Shaping an antibody Fv against a PqqD family protein

A glutamate on a helix of the target, a bacterial PqqD family protein, meets the starting antibody Fv in two ways: it pairs with an arginine, and it lies against a leucine and a tyrosine. Structures and binding outcomes here are all model predictions, and experiments might show something different.

Target: MAILPMPQTALVLVADVSVIFRSDANGGGVLYHPGSDRAYSVNQLGASIWMLLRKEISSGEIISQMQASLSPDNPPSLREDVEAFLASLVENELAHASE

Starting design: VH: QVQLVQSGAEVKKPGSSVKVSCKASGGTFSRSVIGWVRQAPGQGLEWVGSVRVIRGYTNYARKFQGRVTITADKSSNIAYMELTSLRFEDTAVYYCARYAKPDDDGRQLRPGGGMDVWGQGTTVTVSS VL: QSALTQPPSASGSPGQSVTISCTGTYNDGEFLHAVSWYQQHAGKVPKLMIFEVNKRPSGVPDRFSGSKSGNTASLTVSGLQAEDEADYYCSSARVLYSIAVFGGGTKLTVL

The two are predicted to dock like this:
């Protein structure tokens, strides 16, 4: 068990249907939220995670797929980075989360 | 500039309940995570629970599950913490705090953050 | 007790450096997440000094620094000043899940 409580159920996430993604040449891209008229840059990791959010997916499954995709060169902070990114998407209404 | 203002001190009997309010001003309440942290006299900080305001998603420390309810009212910009079945050991100052990235204007996605804004605290005294 | 272990006290003379440790207890090998440090003077509300392991909010002097190695995070206060005398708490959070935990606190005394 982690030093922090784990949730009883996996958190399920999906991209907001209104958000427009435009990829760039470096594997990242820009997310545009028309409701707020805001644009957000994402790096290659963020773009990869965004592609997974086109359908409902759990936070645990996102982490598992990113771990597999980056193996054996996984950064030690990958879980932490993915969780922080997902939290930021939810905070900015770019994605929705439910239990 | 974000401020959190809490309801006033409470004196309660064992077995009763208390509900502390935390009103946010000067920020975007609906996109906030509001945490509740208590501090008993002479003791350290203890996390009670948090709410992600946008959809009311909550988590509580194990020792408070079953006795605590944390809610948020987006229309009034107020978060609440209610603690029931009060015991003498619940005597403490109860803080609300906003979890966010300091100095961020919200224009870029960024990992992490901390409790950068704290309410003034609400003293709850449980005595017979 | 706390799931994050801090020494109960630390001390140093003005001008010296003091390091306060924060060690997580693991049940399944997870490392500390989103470590932050808080300063609390007697009778005051806590103040965020370090977030994301090693970043300072604006207004926090650069003599406060943070680091992490394995399951231990550290706060270093260099150039120790009398006003640094306070309680210091580490915290680890998994904000996606609205979860946090605090260490037990360290009383820093300036001699």
């Amino acid at each position: 068990m982690a030093i922090l409580p784990m949730p009883q159920t996996a958190l399920v996430l999906v991209a907001d249907v209104s958000v427009i993604f435009r990829s760039d040449a470096n594997g990242g891209g820009v997310l545009y939220h028309p409701g707020s008229d805001r644009a957000y840059s994402v790096n290659q990791l963020g773009a990869s995670i965004w592609m997974l959010l086109r359908k409902e997916i759990s936070s645990g499954e996102i982490i598992s797929q990113m771990q597999a995709s980056l193996s054996p060169d996984n950064p030690p902070s990958l879980r932490e980075d993915v969780e922080a990114f997902l939290a930021s998407l939810v905070e900015n209404e770019l994605a929705h989360a439910s239990e | 500039q974000v401020q959190l203002v809490q309801s006033g001190a409470e004196v309660k009997k064992p077995g009763s309940s208390v509900k502390v309010s935390c009103k946010a001003s000067g920020g975007t309440f609906s996109r906030s995570v509001i945490g509740w942290v208590r501090q008993a006299p002479g003791q350290g900080l203890e996390w009670v629970g948090s709410v992600r305001v946008i959809r009311g998603y909550t988590n509580y420390a194990r020792k408070f599950q079953g006795r605590v309810t944390i809610t948020a009212d987006k229309s009034s910009n107020i978060a609440y913490m209610e603690l029931t079945s009060l015991r003498f050991e619940d005597t403490a100052v109860y803080y609300c705090a906003r979890y966010a990235k300091p100095d961020d204007d919200g224009r870029q996605l960024r990992p992490g953050g901390g409790m950068d804004v704290w309410g003034q605290g609400t003293t709850v005294t449980v005595s017979s | 007790q706390s799931a994050l272990t801090q020494p109960p006290s630390a001390s140093g003379s003005p001008g010296q450096s003091v390091t306060i440790s924060c060690t997580g207890t693991y049940n399944d090998g997870e490392f500390l997440h989103a470590v932050s440090w808080y300063q609390q003077h007697a009778g005051k509300v806590p103040k965020l000094m370090i977030f994301e392991v090693n970043k300072r909010p604006s207004g926090v002097p650069d003599r406060f620094s943070g680091s992490k190695s394995g399951n231990t995070a550290s706060l270093t206060v260099s150039g120790l000043q009398a006003e640094d005398e306070a309680d210091y708490y580490c915290s680890s959070a998994r904000v996606l899940y609205s979860i946090a935990v605090f260490g037990g606190g360290t009383k820093l005394t300036v001699l």

Numbering is sequential along each chain, with no antibody scheme. Binder residues are marked heavy or light. The glutamate is target Glu83, and its partners are light Arg94, Leu96 and Tyr97 in CDR-L3. Each design is compared with its parent, the best design so far.

We begin with light L96W, at a leucine nestled among target Leu11, Glu83, Leu86 and Ala87. Predicted binding is weaker, so the parent stays. The new complex cannot be placed reliably, but tryptophan may be too bulky for this largely nonpolar patch.

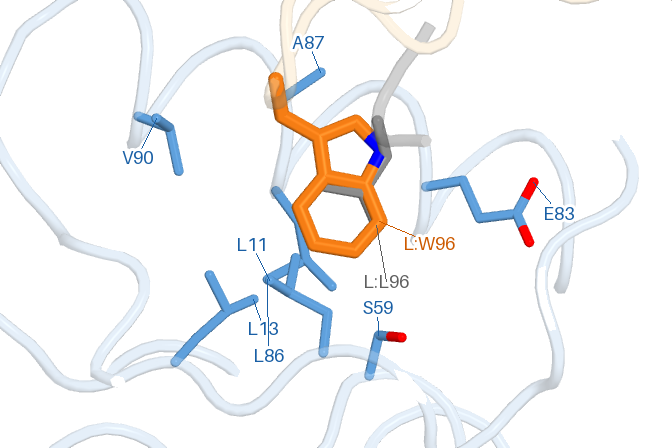
Light L96W near target Leu11, Glu83, Leu86 and Ala87, with the old side chain gray, the new one orange and target residues blue. Throughout, dashed lines are the polar contacts of just the one model drawn; the description keeps to bonds found in a majority of the models.

Heavy Y57I replaces a CDR-H2 tyrosine lying against target Leu11 and Glu99, while light L96Y revisits the same leucine. The pair scores below the parent and is dropped. Its pose is uncertain and neither substitution is isolated, though the result fits the idea that a ring crowds light position 96.

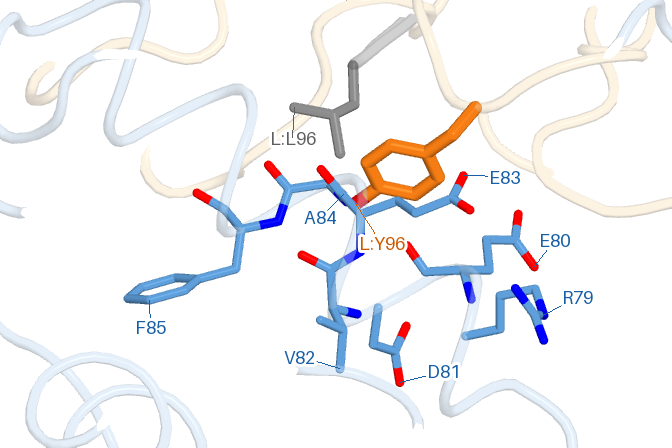
Light L96Y laid onto the parent's pose, with target Arg79 through Phe85.

Heavy R107V changes a CDR-H3 arginine that only grazes target Arg38, Ala39 and Tyr40. The modelled interaction gets weaker, and the arginine stays. No dependable pose emerges, and such faint original contacts do not explain the loss.

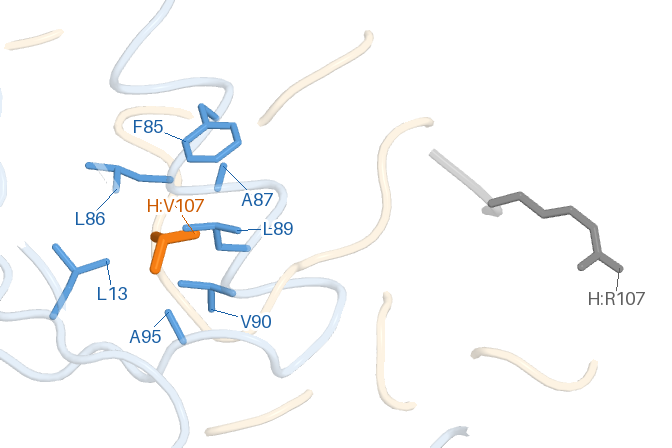
Heavy R107V laid onto the parent's pose, with target Leu13, Phe85, Leu86 and Val90.

In CDR-H2, heavy R55V shortens an arginine that brushes target His96, Ala97 and Ser98. Predicted binding is reduced, leaving the parent in place. The new contacts are unresolved; perhaps this edge of the site needs the reach of arginine.

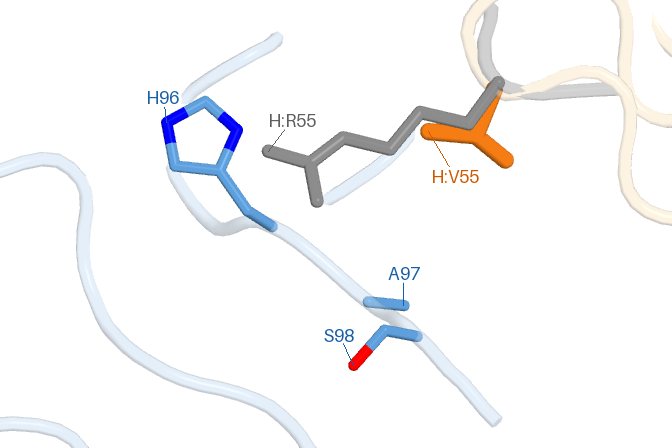
Heavy R55V laid onto the parent's pose, with target His96, Ala97 and Ser98.

Heavy R31K alters a CDR-H1 arginine that rests on target Glu91, close to the like charge of target Arg38. This design scores below the parent and is set aside. Its geometry is unclear, but since lysine keeps the charge, the broad, hydrogen-bonding tip of arginine may be what matters.

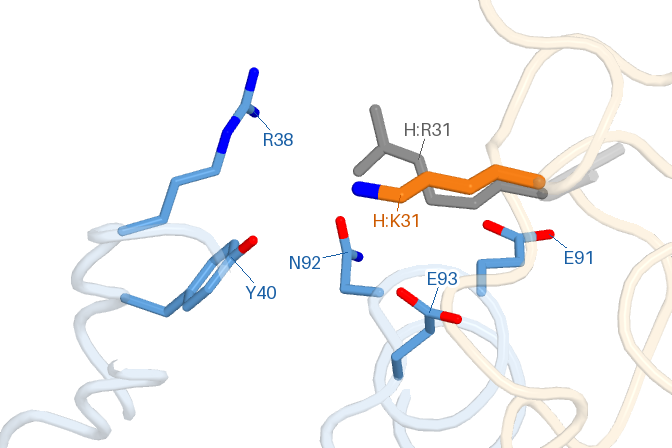
Heavy R31K laid onto the parent's pose, with target Arg38, Glu91 and Asn92.

Heavy R52I replaces a CDR-H2 arginine touching target Val90, and light A34T changes a CDR-L1 alanine with no steady target contact. Together they are predicted to diminish binding, and neither is kept. Isoleucine might seem a natural neighbour for valine, but without a trustworthy pose or separate tests, the loss cannot be assigned to either substitution.

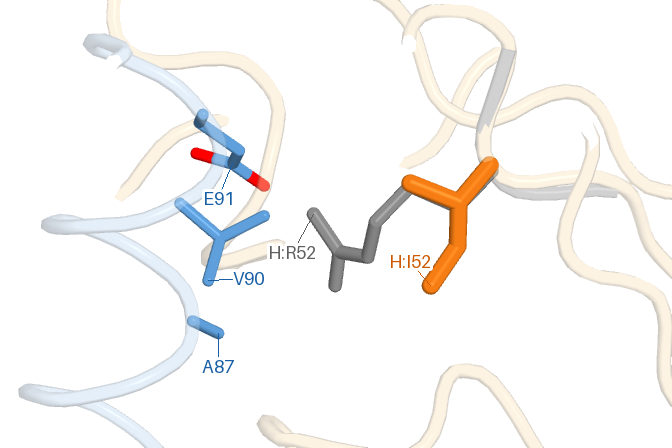
Heavy R52I laid onto the parent's pose, with target Ala87, Val90 and Glu91.

Heavy R31P returns to the arginine beside target Glu91 and Arg38. Predicted binding is weaker, so arginine remains. The model settles on no clear pose. Any relief of charge repulsion is presumably outweighed by losing the arginine side chain, and proline may also strain the loop.

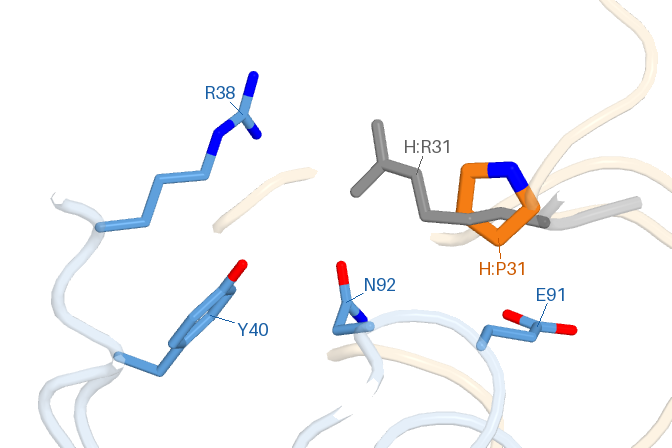
Heavy R31P laid onto the parent's pose, with target Arg38, Tyr40, Glu91 and Asn92.

Heavy Y57D puts aspartate in place of the tyrosine on target Leu11 and Glu99. The modelled interaction gets weaker, and the parent stands. The placement is doubtful, but a carboxylate could repel the glutamate while offering the leucine little to rest against.

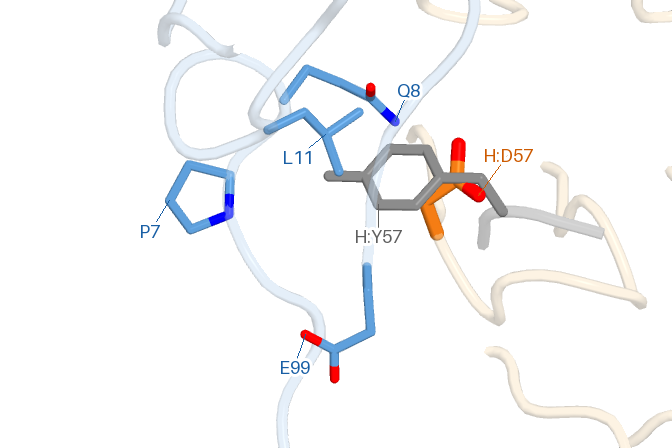
Heavy Y57D with target Pro7, Gln8, Leu11 and Glu99.

Light A100K lengthens a CDR-L3 alanine that has no lasting contact with the target. It scores below the parent and is discarded. With no reliable pose, contacts offer no explanation, though lysine might disturb the neighbouring light Ile99 and Val101, which hold the target's N-terminal segment.

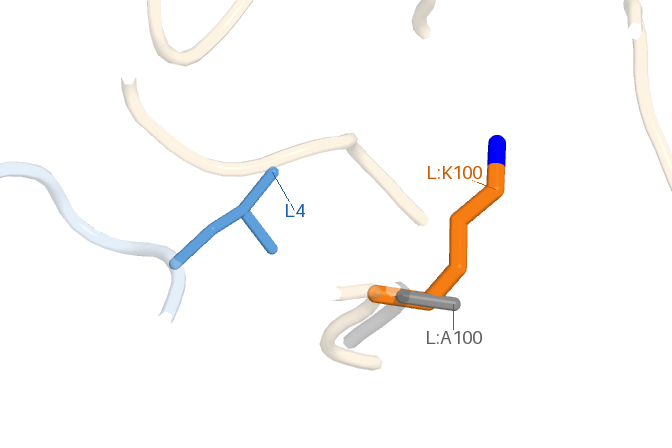
Light A100K laid onto the parent's pose, with target Leu4.

Heavy R55Q changes the arginine skimming target His96 through Ser98, and light A100V changes that same noncontacting alanine. Predicted binding is reduced, and both are left behind. The arrangement is uncertain, and either could be responsible, since each position has already fared worse with another substitution alone.

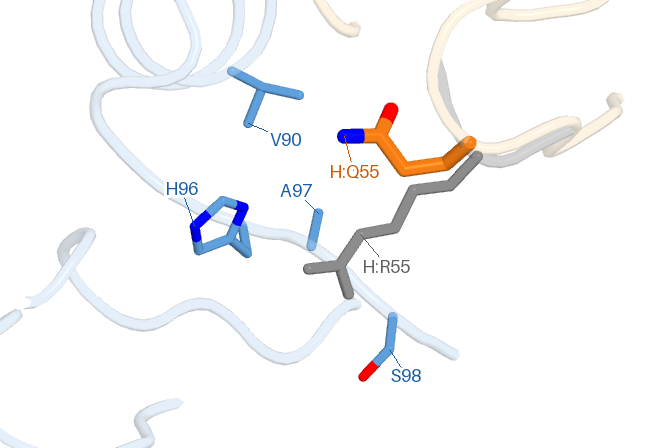
Heavy R55Q laid onto the parent's pose, with target Val90, His96, Ala97 and Ser98.

Light V101K replaces the CDR-L3 valine that sits against target Leu4. The substitution is predicted to diminish binding, so valine stays. The lysine's contacts cannot be read with confidence, but a charged side chain probably suits this nonpolar stretch poorly.

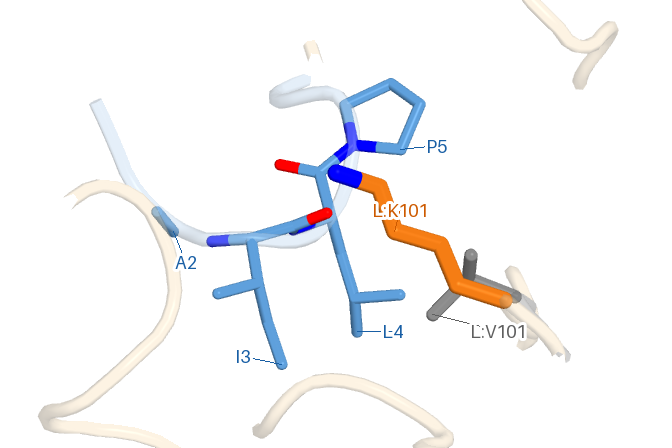
Light V101K laid onto the parent's pose, with target Ala2 through Pro5.

Light R94D reverses the charge of an arginine that forms a salt bridge with target Glu83 and lies near target Arg79. It comes with light A100L, at the alanine without a steady partner. The design scores below the parent and is not retained. No firm pose results. Aspartate could trade attraction to the glutamate for repulsion, although the leucine may contribute too.

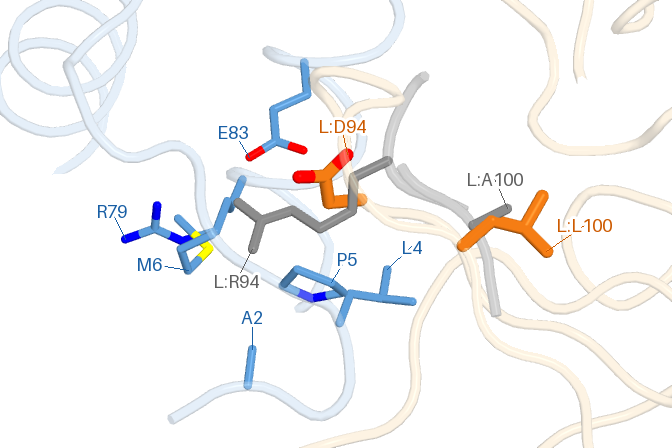
Light R94D and A100L laid onto the parent's pose, with target Leu4, Met6, Arg79 and Glu83.

Heavy Y57L places leucine where tyrosine meets target Leu11 and Glu99. Predicted binding is much stronger, and this design becomes the parent. The leucine lies against target Ala97 and Ser98, and elsewhere light Glu30 gains contact with target Arg79. A smaller nonpolar side chain may let the Fv settle more comfortably, without the charge that aspartate brings. Isoleucine appears here only alongside light L96Y, so its result could reflect either that companion or its own different branching.

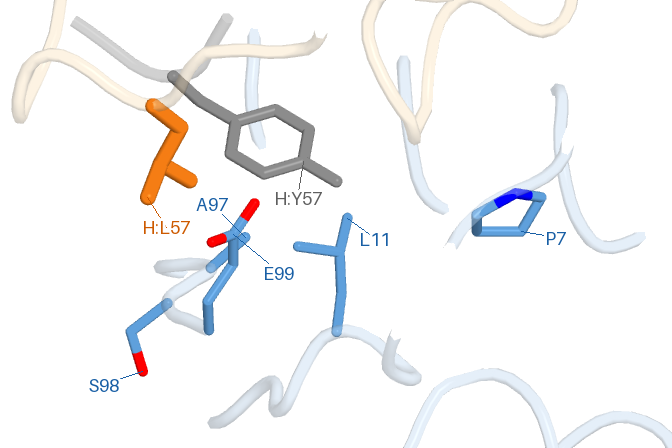
Heavy Y57L with target Leu11, Ala97, Ser98 and Glu99.

Heavy P111R replaces a CDR-H3 proline resting on target Ala84, and light F31Y adds a hydroxyl to a CDR-L1 phenylalanine with no consistent target contact. The modelled interaction gets far stronger, and both pass into the new parent. Heavy Arg111 touches target Glu80 and Ala84 and forms salt bridges with target Glu80 and Asp81. Light Tyr31 reaches target Pro76, and heavy Asn59 gains a hydrogen bond to the backbone of target Gln8, while light Glu30 leaves target Arg79. Matching the acidic helix with a positive charge is a plausible reason, but the gain belongs to the pair.

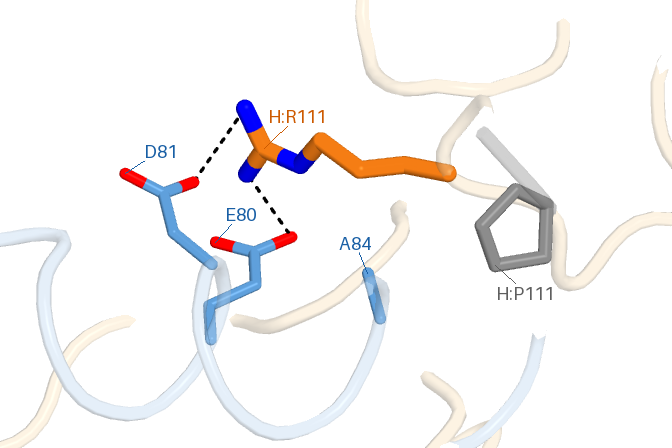
Heavy P111R with target Glu80, Asp81 and Ala84, the old binder laid onto the new pose.

Heavy N59T changes the CDR-H2 asparagine that now bonds to the backbone of target Gln8. Predicted binding is improved, and the substitution is carried forward. Threonine itself makes no steady target contact. Elsewhere, heavy Arg52 gains a salt bridge with target Glu91, heavy Ile54 meets target Glu93, and light Glu30 returns to target Arg79, while light Tyr26 and Tyr31 lose target Ile3 and Pro76, respectively. Giving up a hydrogen bond may allow a better overall seating.

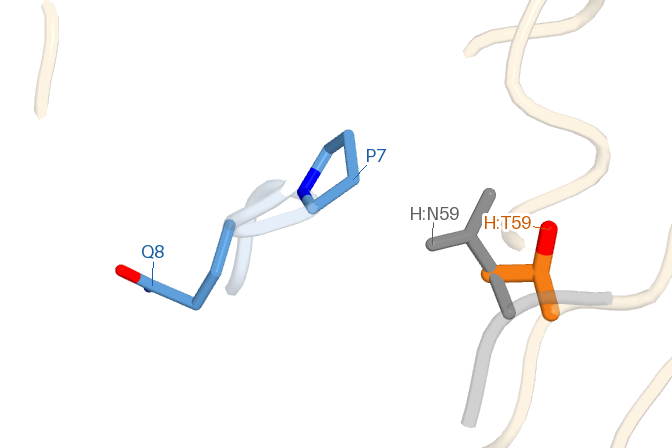
Heavy N59T with target Pro7 and Gln8.

That design is the best overall, with predicted binding far stronger than at the start and a confidently modelled interface. It carries heavy Y57L, N59T and P111R, and light F31Y.

Final design: VH: QVQLVQSGAEVKKPGSSVKVSCKASGGTFSRSVIGWVRQAPGQGLEWVGSVRVIRGLTTYARKFQGRVTITADKSSNIAYMELTSLRFEDTAVYYCARYAKPDDDGRQLRRGGGMDVWGQGTTVTVSS VL: QSALTQPPSASGSPGQSVTISCTGTYNDGEYLHAVSWYQQHAGKVPKLMIFEVNKRPSGVPDRFSGSKSGNTASLTVSGLQAEDEADYYCSSARVLYSIAVFGGGTKLTVL

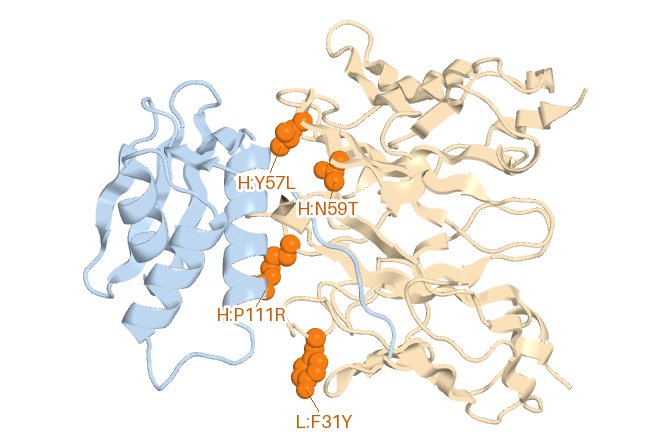
The whole final complex, with the target pale blue, the binder pale orange and the side chains that differ from the start as orange spheres.

The predictions favor a binder that matches the charges along the target's helix. In the final model, heavy Arg111 pairs with target Asp81, light Arg94 with target Glu83, heavy Arg52 with target Glu91, and light Glu30 with target Arg79. They also favor nonpolar surfaces on CDR-L3: light Leu96 against target Leu11, Leu86 and Ala87, and light Tyr97, Ile99 and Val101 along the target's N-terminal segment, with the tyrosine also hydrogen bonding to target Ser59.

On the heavy chain, they prefer leucine at 57, which ends up against target Glu99, threonine at 59, and arginines at 31 and 55, which hydrogen bond to target Asn92 and His96. They disfavor a large ring at light 96, lysine at light 100 or 101, aspartate at heavy 57, and trading heavy Arg55 or Arg107 for valine, however marginal their starting contacts look.